The target was N-acetylmuramoyl-L-alanine amidase.

Target sequence: MNKPTYIIIHCSATREDKDFTEKQIDDSHVTRGFGKWGYHYYIRKDGRVIPMRAENEVGAHDNFIVPGTNTSYNRCSIGICYEGGLDKNGKAKDTRTDAQKKAMRELVQDICHRHDIIDILGHRDTSPDKNGNGIVEKCEWMKECPCFDVKSEFTSFLPPVIVRP

Starting binder sequence: SEERRMREYDRRIEYLENEFIEAMRRLQSGQISMKEFRREFDRIEREMERVIRRYIPEMSEPEVYMLLNQFF

This is the structural model for those sequences.
């Protein structure tokens, strides 16, 4: 059973000038042998939010281990994937449409209201911390997904850290 | 048979997933350095891509990338 305390943002790694529909995902070879998509939500370029897994279902979208625990992100997160992530030449780019940005903000905010979310991360932010300072440097990105700076964009959605004297 | 081939695929993927989880545990416990972990991650990712391409050769580049994203 999934106990969400993280939101992990992904991209489909598809070109901005192409569609990768939920129908194609259902028919794709990616679901062959795995049963289901690993993400909880898929955001189409027109901003439609397609539920893929129930939120209480363990995901299959991030096998990295939460620092200081024996738990993978799959067992304690909501995985959100947006359609896109590559420019017309296949190069990594924040290809989110205005509709996707709006839908993503609203979905993240709604999840934060329903769960005790302690951090909102991009897939690339879940890789191990090279410097031990809690910030993954660009040279340590294990994957470029989701091709934009999630932590910077969503910091204001989290409760402030309060340090007591 | 196709069924036997896909069972072999599943076994190979599961083995690599377990290797990744173990590498993460070793890094977290200090048994290996970040540099050693990065090499192991790179090896596992390459092997996983090779397995996918061998057993599902019709899979497009975006599909391979999307599947790799789900393992890591």

All structures and outcomes described here were predicted by a model, and none was measured experimentally.

## Trial 1: Positions 28 and 34

The binder changes Gln28Met and Met34Ser left computed binding about level, so the starting design remained the parent. In helix 1, Met28 kept the contact with target Ile65 and added target Asn70. In helix 2, the shorter Ser34 still met target Pro128 but no longer reached Lys130. The binder also shifted on the target, without net benefit.

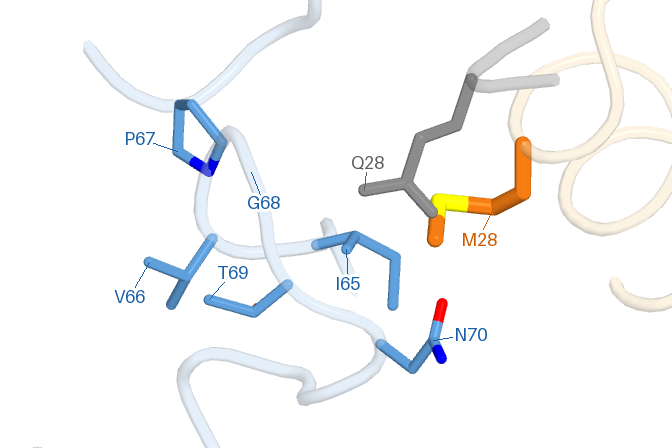
Gln28Met near target Ile65 and Asn70, with the old side chain in gray, the new one in orange and target residues in blue. Here and below, any dashes link polar atoms that lie close in one sampled model; some don't hold up in repeat predictions, and the text doesn't count them.

## Trial 2: Positions 69 and 72

With Asn69Asp and Phe72Leu, computed binding went up, and this variant became the parent. Asn69 in binder helix 3 had rested against target His123, whereas Asp69 hydrogen-bonded to target His10, Tyr39 and His123 and formed a salt bridge with Lys143. At the binder's C-terminus, Leu72 made only glancing contacts, giving up the packing against target Phe64 and a backbone hydrogen bond to His123. A carboxylate plausibly suited this polar site, but the trial did not separate the two changes.

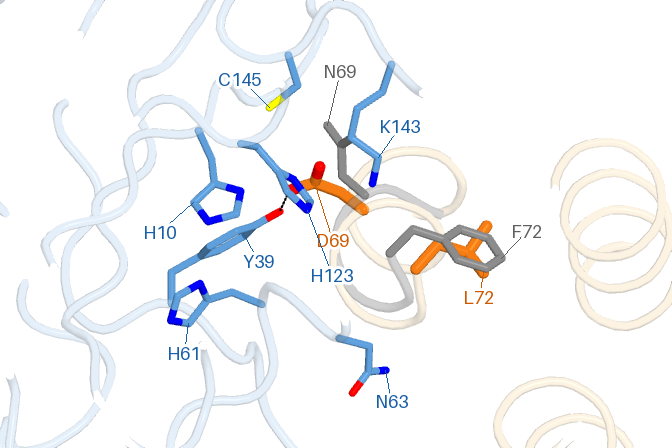
Asn69Asp and Phe72Leu among target His10, Tyr39, Asn63, His123 and Lys143.

## Trial 3: Positions 58 and 69

Glu58Thr with Asp69Gln sent computed binding down, and the parent was retained. Binder loop residue 58 lost its contact with target His29. Gln69 merely brushed the site where aspartate had formed hydrogen bonds and a salt bridge. Its extra methylene may have misplaced the polar end, although the loop change could also have contributed.

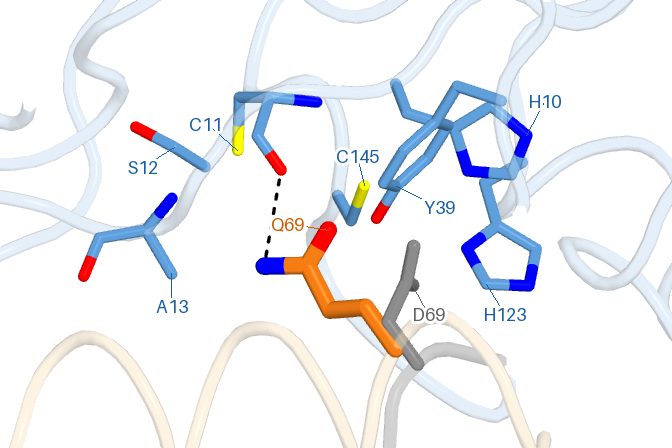
Asp69Gln beside target His10, Tyr39 and His123.

## Trial 4: Position 24

Met24Arg made little difference to computed binding and was not kept. In binder helix 1, methionine had lain against target Phe64, Ile65 and Pro128. Arginine retained the Ile65 contact and hydrogen-bonded to target Asn63, including its backbone, suggesting a roughly even exchange of nonpolar contact for polar bonds.

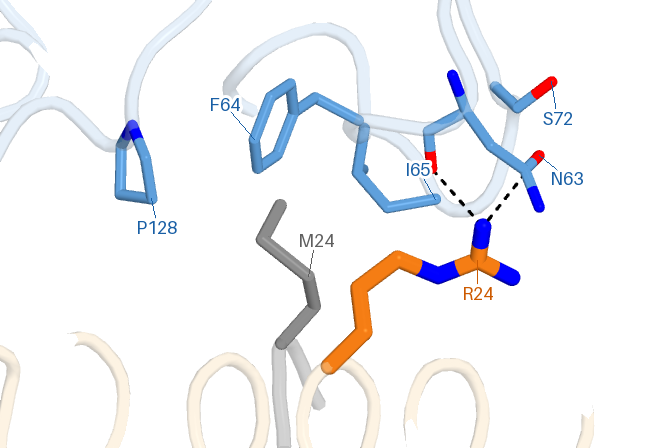
Met24Arg near target Asn63, Phe64, Ile65 and Pro128.

## Trial 5: Positions 24 and 72

Met24Gln and Leu72Met together raised computed binding and were carried forward. Binder Gln24 lost methionine's contact with target Pro128 but stayed against Phe64 and Ile65, adding hydrogen bonds to the backbone of target Asn63 and Ile65. Binder Met72 replaced leucine's loose contacts with a main-chain hydrogen bond to the backbone of target Asn63. Either change may have helped by securing this target loop.

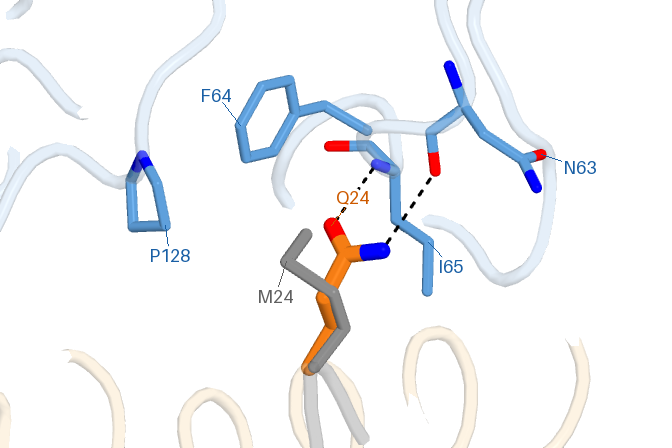
Met24Gln alongside target Asn63, Phe64 and Ile65.

## Trial 6: Positions 24 and 62

After Gln24Phe and Pro62Asp, computed binding went down sharply, and both were discarded. The binder could not be placed reliably, so its new contacts were unknown. Phenylalanine could not have supplied glutamine's side-chain hydrogen bonds, while aspartate put a charge where binder Pro62, in helix 3, had met target Thr14 and Phe20. Either could have caused the drop.

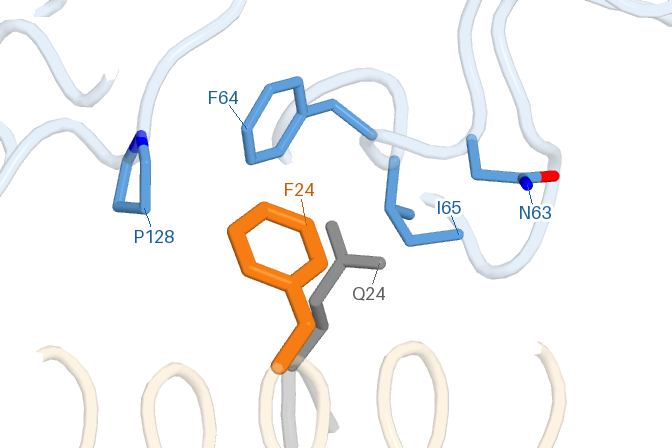
Gln24Phe with target Asn63, Phe64, Ile65 and Pro128.

## Trial 7: Positions 20 and 72

Phe20Leu and Met72Phe lowered computed binding, leaving the parent in place. The ring of binder Phe20, in helix 1, had lain against target Asn63 and Phe64, whereas leucine only grazed Asn63. Binder Phe72 kept the backbone bond to target Asn63 and added one to His123. Lost packing at position 20 was one possible cause, but the bulkier terminus and contacts lost elsewhere, including the bond from binder Arg38 to target Trp141, were others.

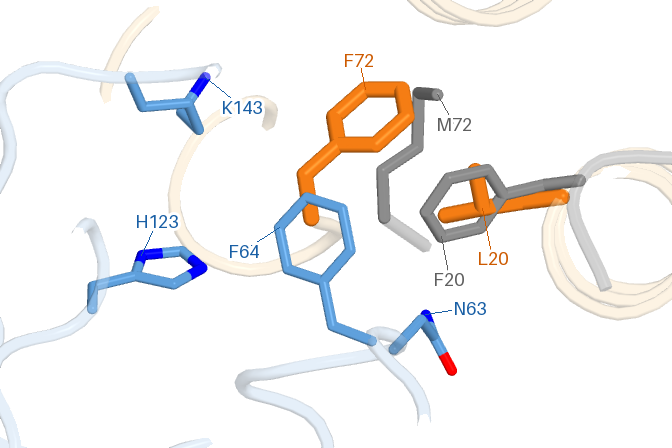
Met72Phe and Phe20Leu near target Asn63, Phe64, His123 and Lys143.

## Trial 8: Positions 37 and 70

The pair Phe37Leu and Gln70Tyr brought computed binding down and was dropped. In binder helix 2, Leu37 kept the contact with target Pro128 but lost Met142. In helix 3, Tyr70 lay against target Phe34, Trp37 and Gly38 instead of Ala60. The new aromatic contacts may have failed to offset a smaller side chain at 37, or tyrosine may itself have fitted poorly.

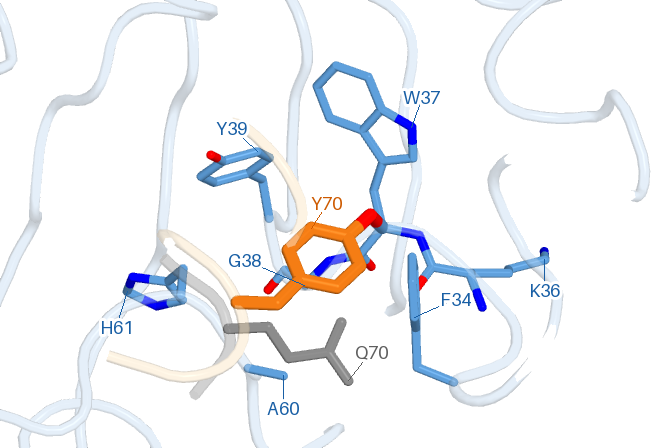
Gln70Tyr among target Phe34, Trp37, Gly38 and Ala60.

## Trial 9: Position 56

Under Ile56Leu, computed binding held about steady, and the parent stood. This binder loop residue moved from target Phe34 to Arg32, apparently trading one contact for another of similar value.

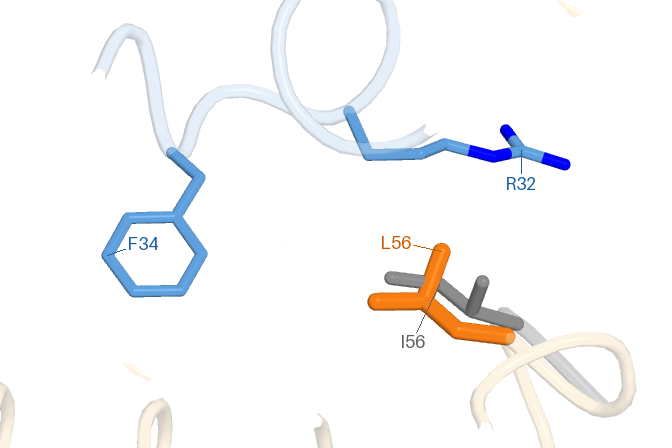
Ile56Leu beside target Arg32 and Phe34.

## Trial 10: Positions 56 and 71

Ile56Val and Phe71Val produced no clear movement in computed binding and were not adopted. Binder Val56 preserved the contact with target Phe34 and added His29. Binder residue 71 bonded to target Asn63 through its own backbone both before and after, which probably explained why its ring was dispensable.

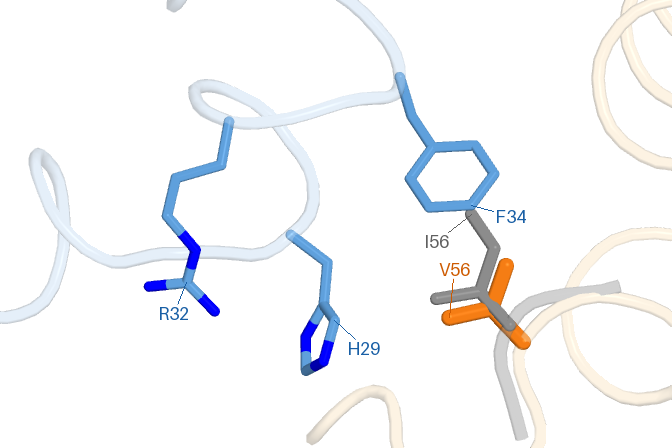
Ile56Val near target His29, Arg32 and Phe34.

## Trial 11: Position 28

The single change Gln28Tyr moved computed binding up and gave a new parent. Binder Gln28 had hydrogen-bonded to the backbone of target Thr69. Tyrosine instead lay along target Pro128, Asp129 and Lys130 and bonded to the Asp129 backbone. Binder Leu27 gained contact with target Lys130, while binder Met34 lost its hold on that loop. A broad ring with a polar tip appeared to suit this surface, which methionine at position 28 had not engaged in trial 1.

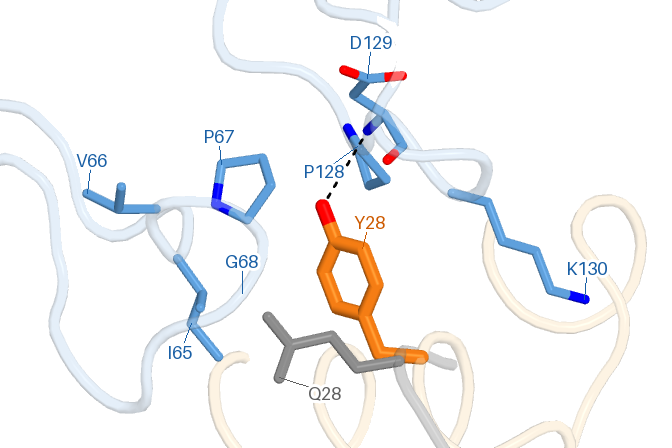
Gln28Tyr with target Ile65, Pro128, Asp129 and Lys130.

## Trial 12: Position 32

Ile32Tyr left computed binding essentially unchanged and was set aside. Neither side chain made a lasting contact with the target, consistent with this binder loop position lying outside the interface.

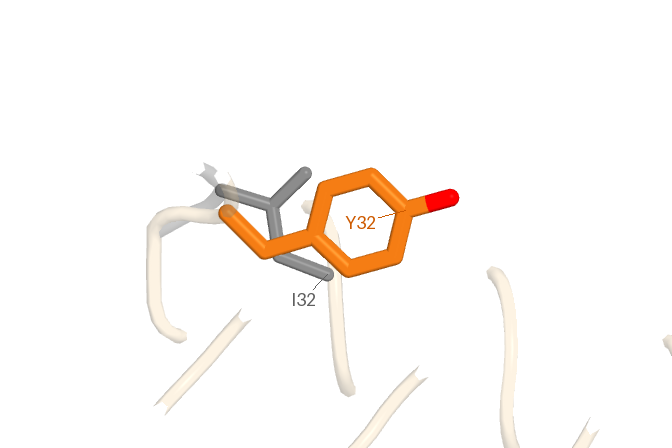
Ile32Tyr, with no target residue near enough to be drawn.

## Trial 13: Position 69

With the reversion Asp69Asn, computed binding stayed about the same, and the parent kept aspartate. Asparagine gave up the hydrogen bonds to target His10, Tyr39 and His123, but rested against His123 and replaced the Lys143 salt bridge with a hydrogen bond. The charge therefore seemed unnecessary in this background, which cautioned against crediting the gain in trial 2 to the salt bridge alone.

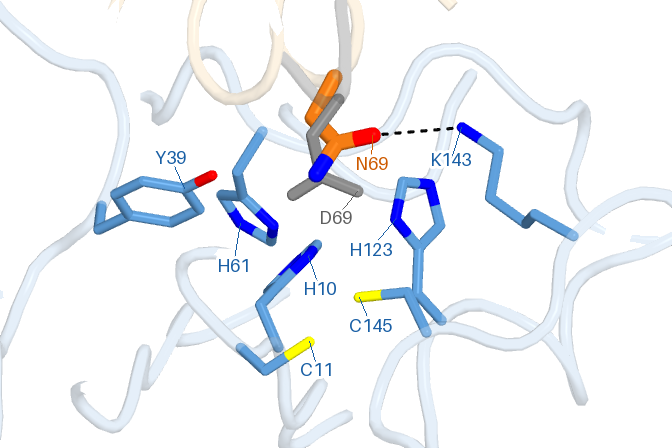
Asp69Asn among target His10, Tyr39, His123 and Lys143.

## Trial 14: Position 20

Phe20Val had no appreciable effect on computed binding and was not carried forward. Valine only skimmed target Asn63, where the ring had contacted both Asn63 and Phe64. Because leucine had lost the same packing, this result suggested that the decline in trial 7 owed something to Met72Phe or to the different parent.

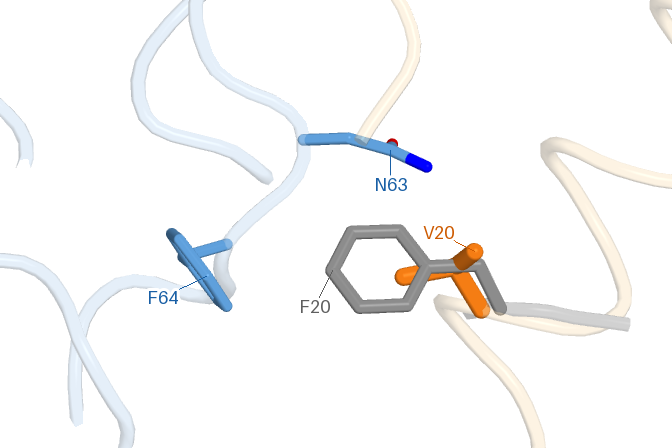
Binder Phe20Val beside target Asn63 and Phe64.

## Trial 15: Positions 2 and 63

When Glu2Tyr was combined with Glu63Ala, computed binding went up, and both entered the parent. Binder residue 2 had no persistent target contact in either form. In helix 3, Ala63 only lightly met target Phe20 and Ser28, against which glutamate had rested. Elsewhere, binder Met59 gained contact with target Val30, and binder Met72 regained its backbone bond to target Asn63. The pair removed two negative charges, but contacts at the changed positions did not explain the gain.

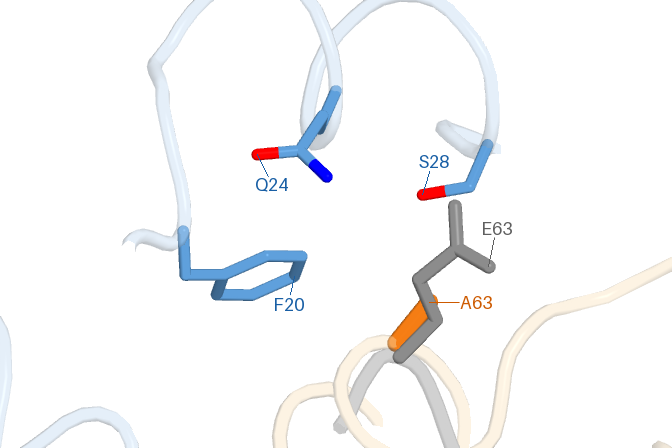
Glu63Ala near target Phe20, Gln24 and Ser28.

## Trial 16: Position 21

Ile21Gln kept computed binding near that of the parent, which was retained. In binder helix 1, packing against target Asn63 and Ile65 gave way to a hydrogen bond with the Asn63 backbone, apparently an even trade.

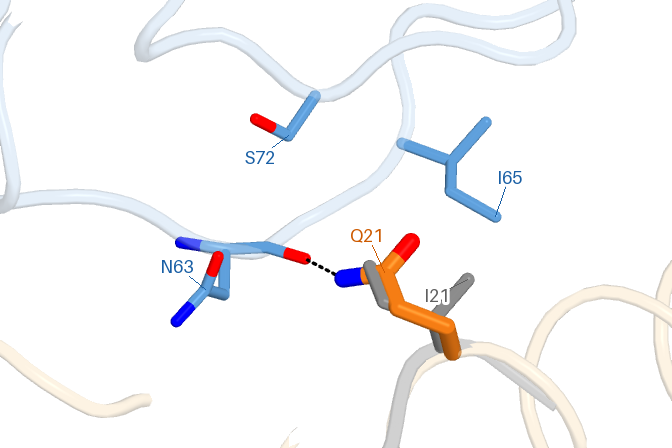
Ile21Gln alongside target Asn63, Ile65 and Ser72.

## Trial 17: Positions 10 and 71

Following Asp10Glu and Phe71Leu, computed binding was little altered, and neither was kept. In binder helix 1, Glu10 lost aspartate's contact with target Arg32 and its hydrogen bond to the Gly33 backbone, suggesting that these contributed little. Binder Leu71 preserved the backbone bond to target Asn63, as valine had.

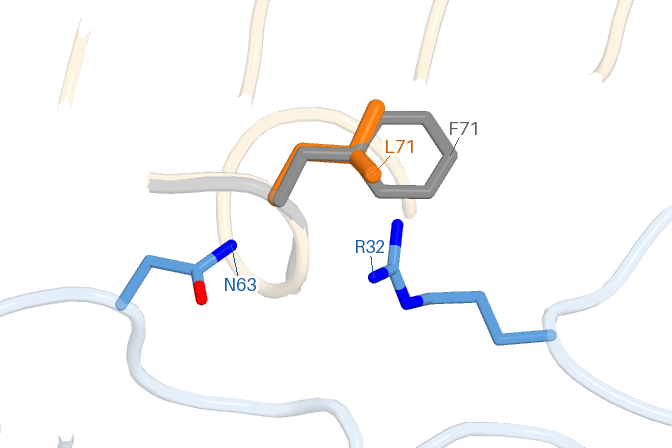
Phe71Leu with target Arg32 and Asn63.

## The best design and what the predictions favored

The best design was the variant from trial 15: SYERRMREYDRRIEYLENEFIEAQRRLYSGQISMKEFRREFDRIEREMERVIRRYIPEMSEPAVYMLLDQFM

It differed from the start by Glu2Tyr, Met24Gln, Gln28Tyr, Glu63Ala, Asn69Asp and Phe72Met. Overall, computed binding went up by a large margin, and the interface was predicted with confidence.

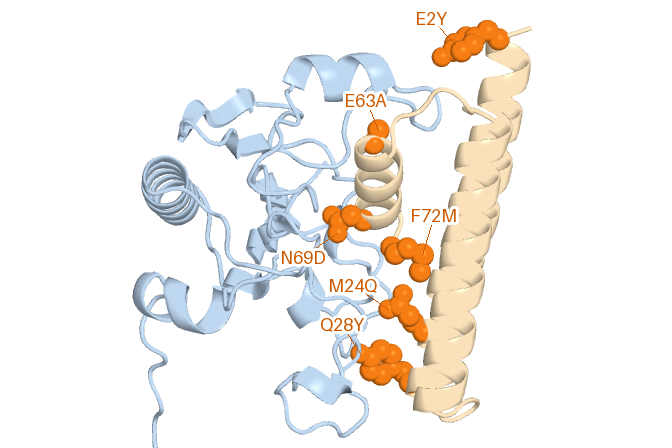
The final complex, with the target in pale blue, the binder in pale orange and side chains that differ from the start as orange spheres.

Along the target loop from Asn63 to Ile65, the predictions favored packing combined with hydrogen bonds to the backbone. Binder Gln24 supplied both and was favored together with Met72, while binder residue 71 bonded through its main chain and tolerated smaller side chains. Near target Pro128, they favored tyrosine at binder position 28, the only change that raised computed binding when tried alone. Binder Leu27, Phe37 and Phe41 provided nonpolar contacts nearby, and binder Arg38 bonded to the backbone of target Cys139 and Trp141.

At the polar site formed by target His10, Tyr39, His123 and Lys143, the predictions favored a short polar residue at binder position 69, either aspartate or asparagine. In the same helix, the best design placed Pro62 against target Phe20, and Met66 and Gln70 against target Trp37 and Tyr39, although Met66 was never varied. Binder Ala63 was favored in combination with Tyr2.

The changes to avoid were all tried in pairs, so individual blame remained uncertain. Computed binding fell most with Gln24Phe plus Pro62Asp, and also fell in variants that lengthened binder residue 69 to glutamine, restored phenylalanine at 72, or shrank residue 37 while enlarging 70. Exchanging packing for hydrogen bonds, as with binder Arg24 or Gln21, brought no predicted gain.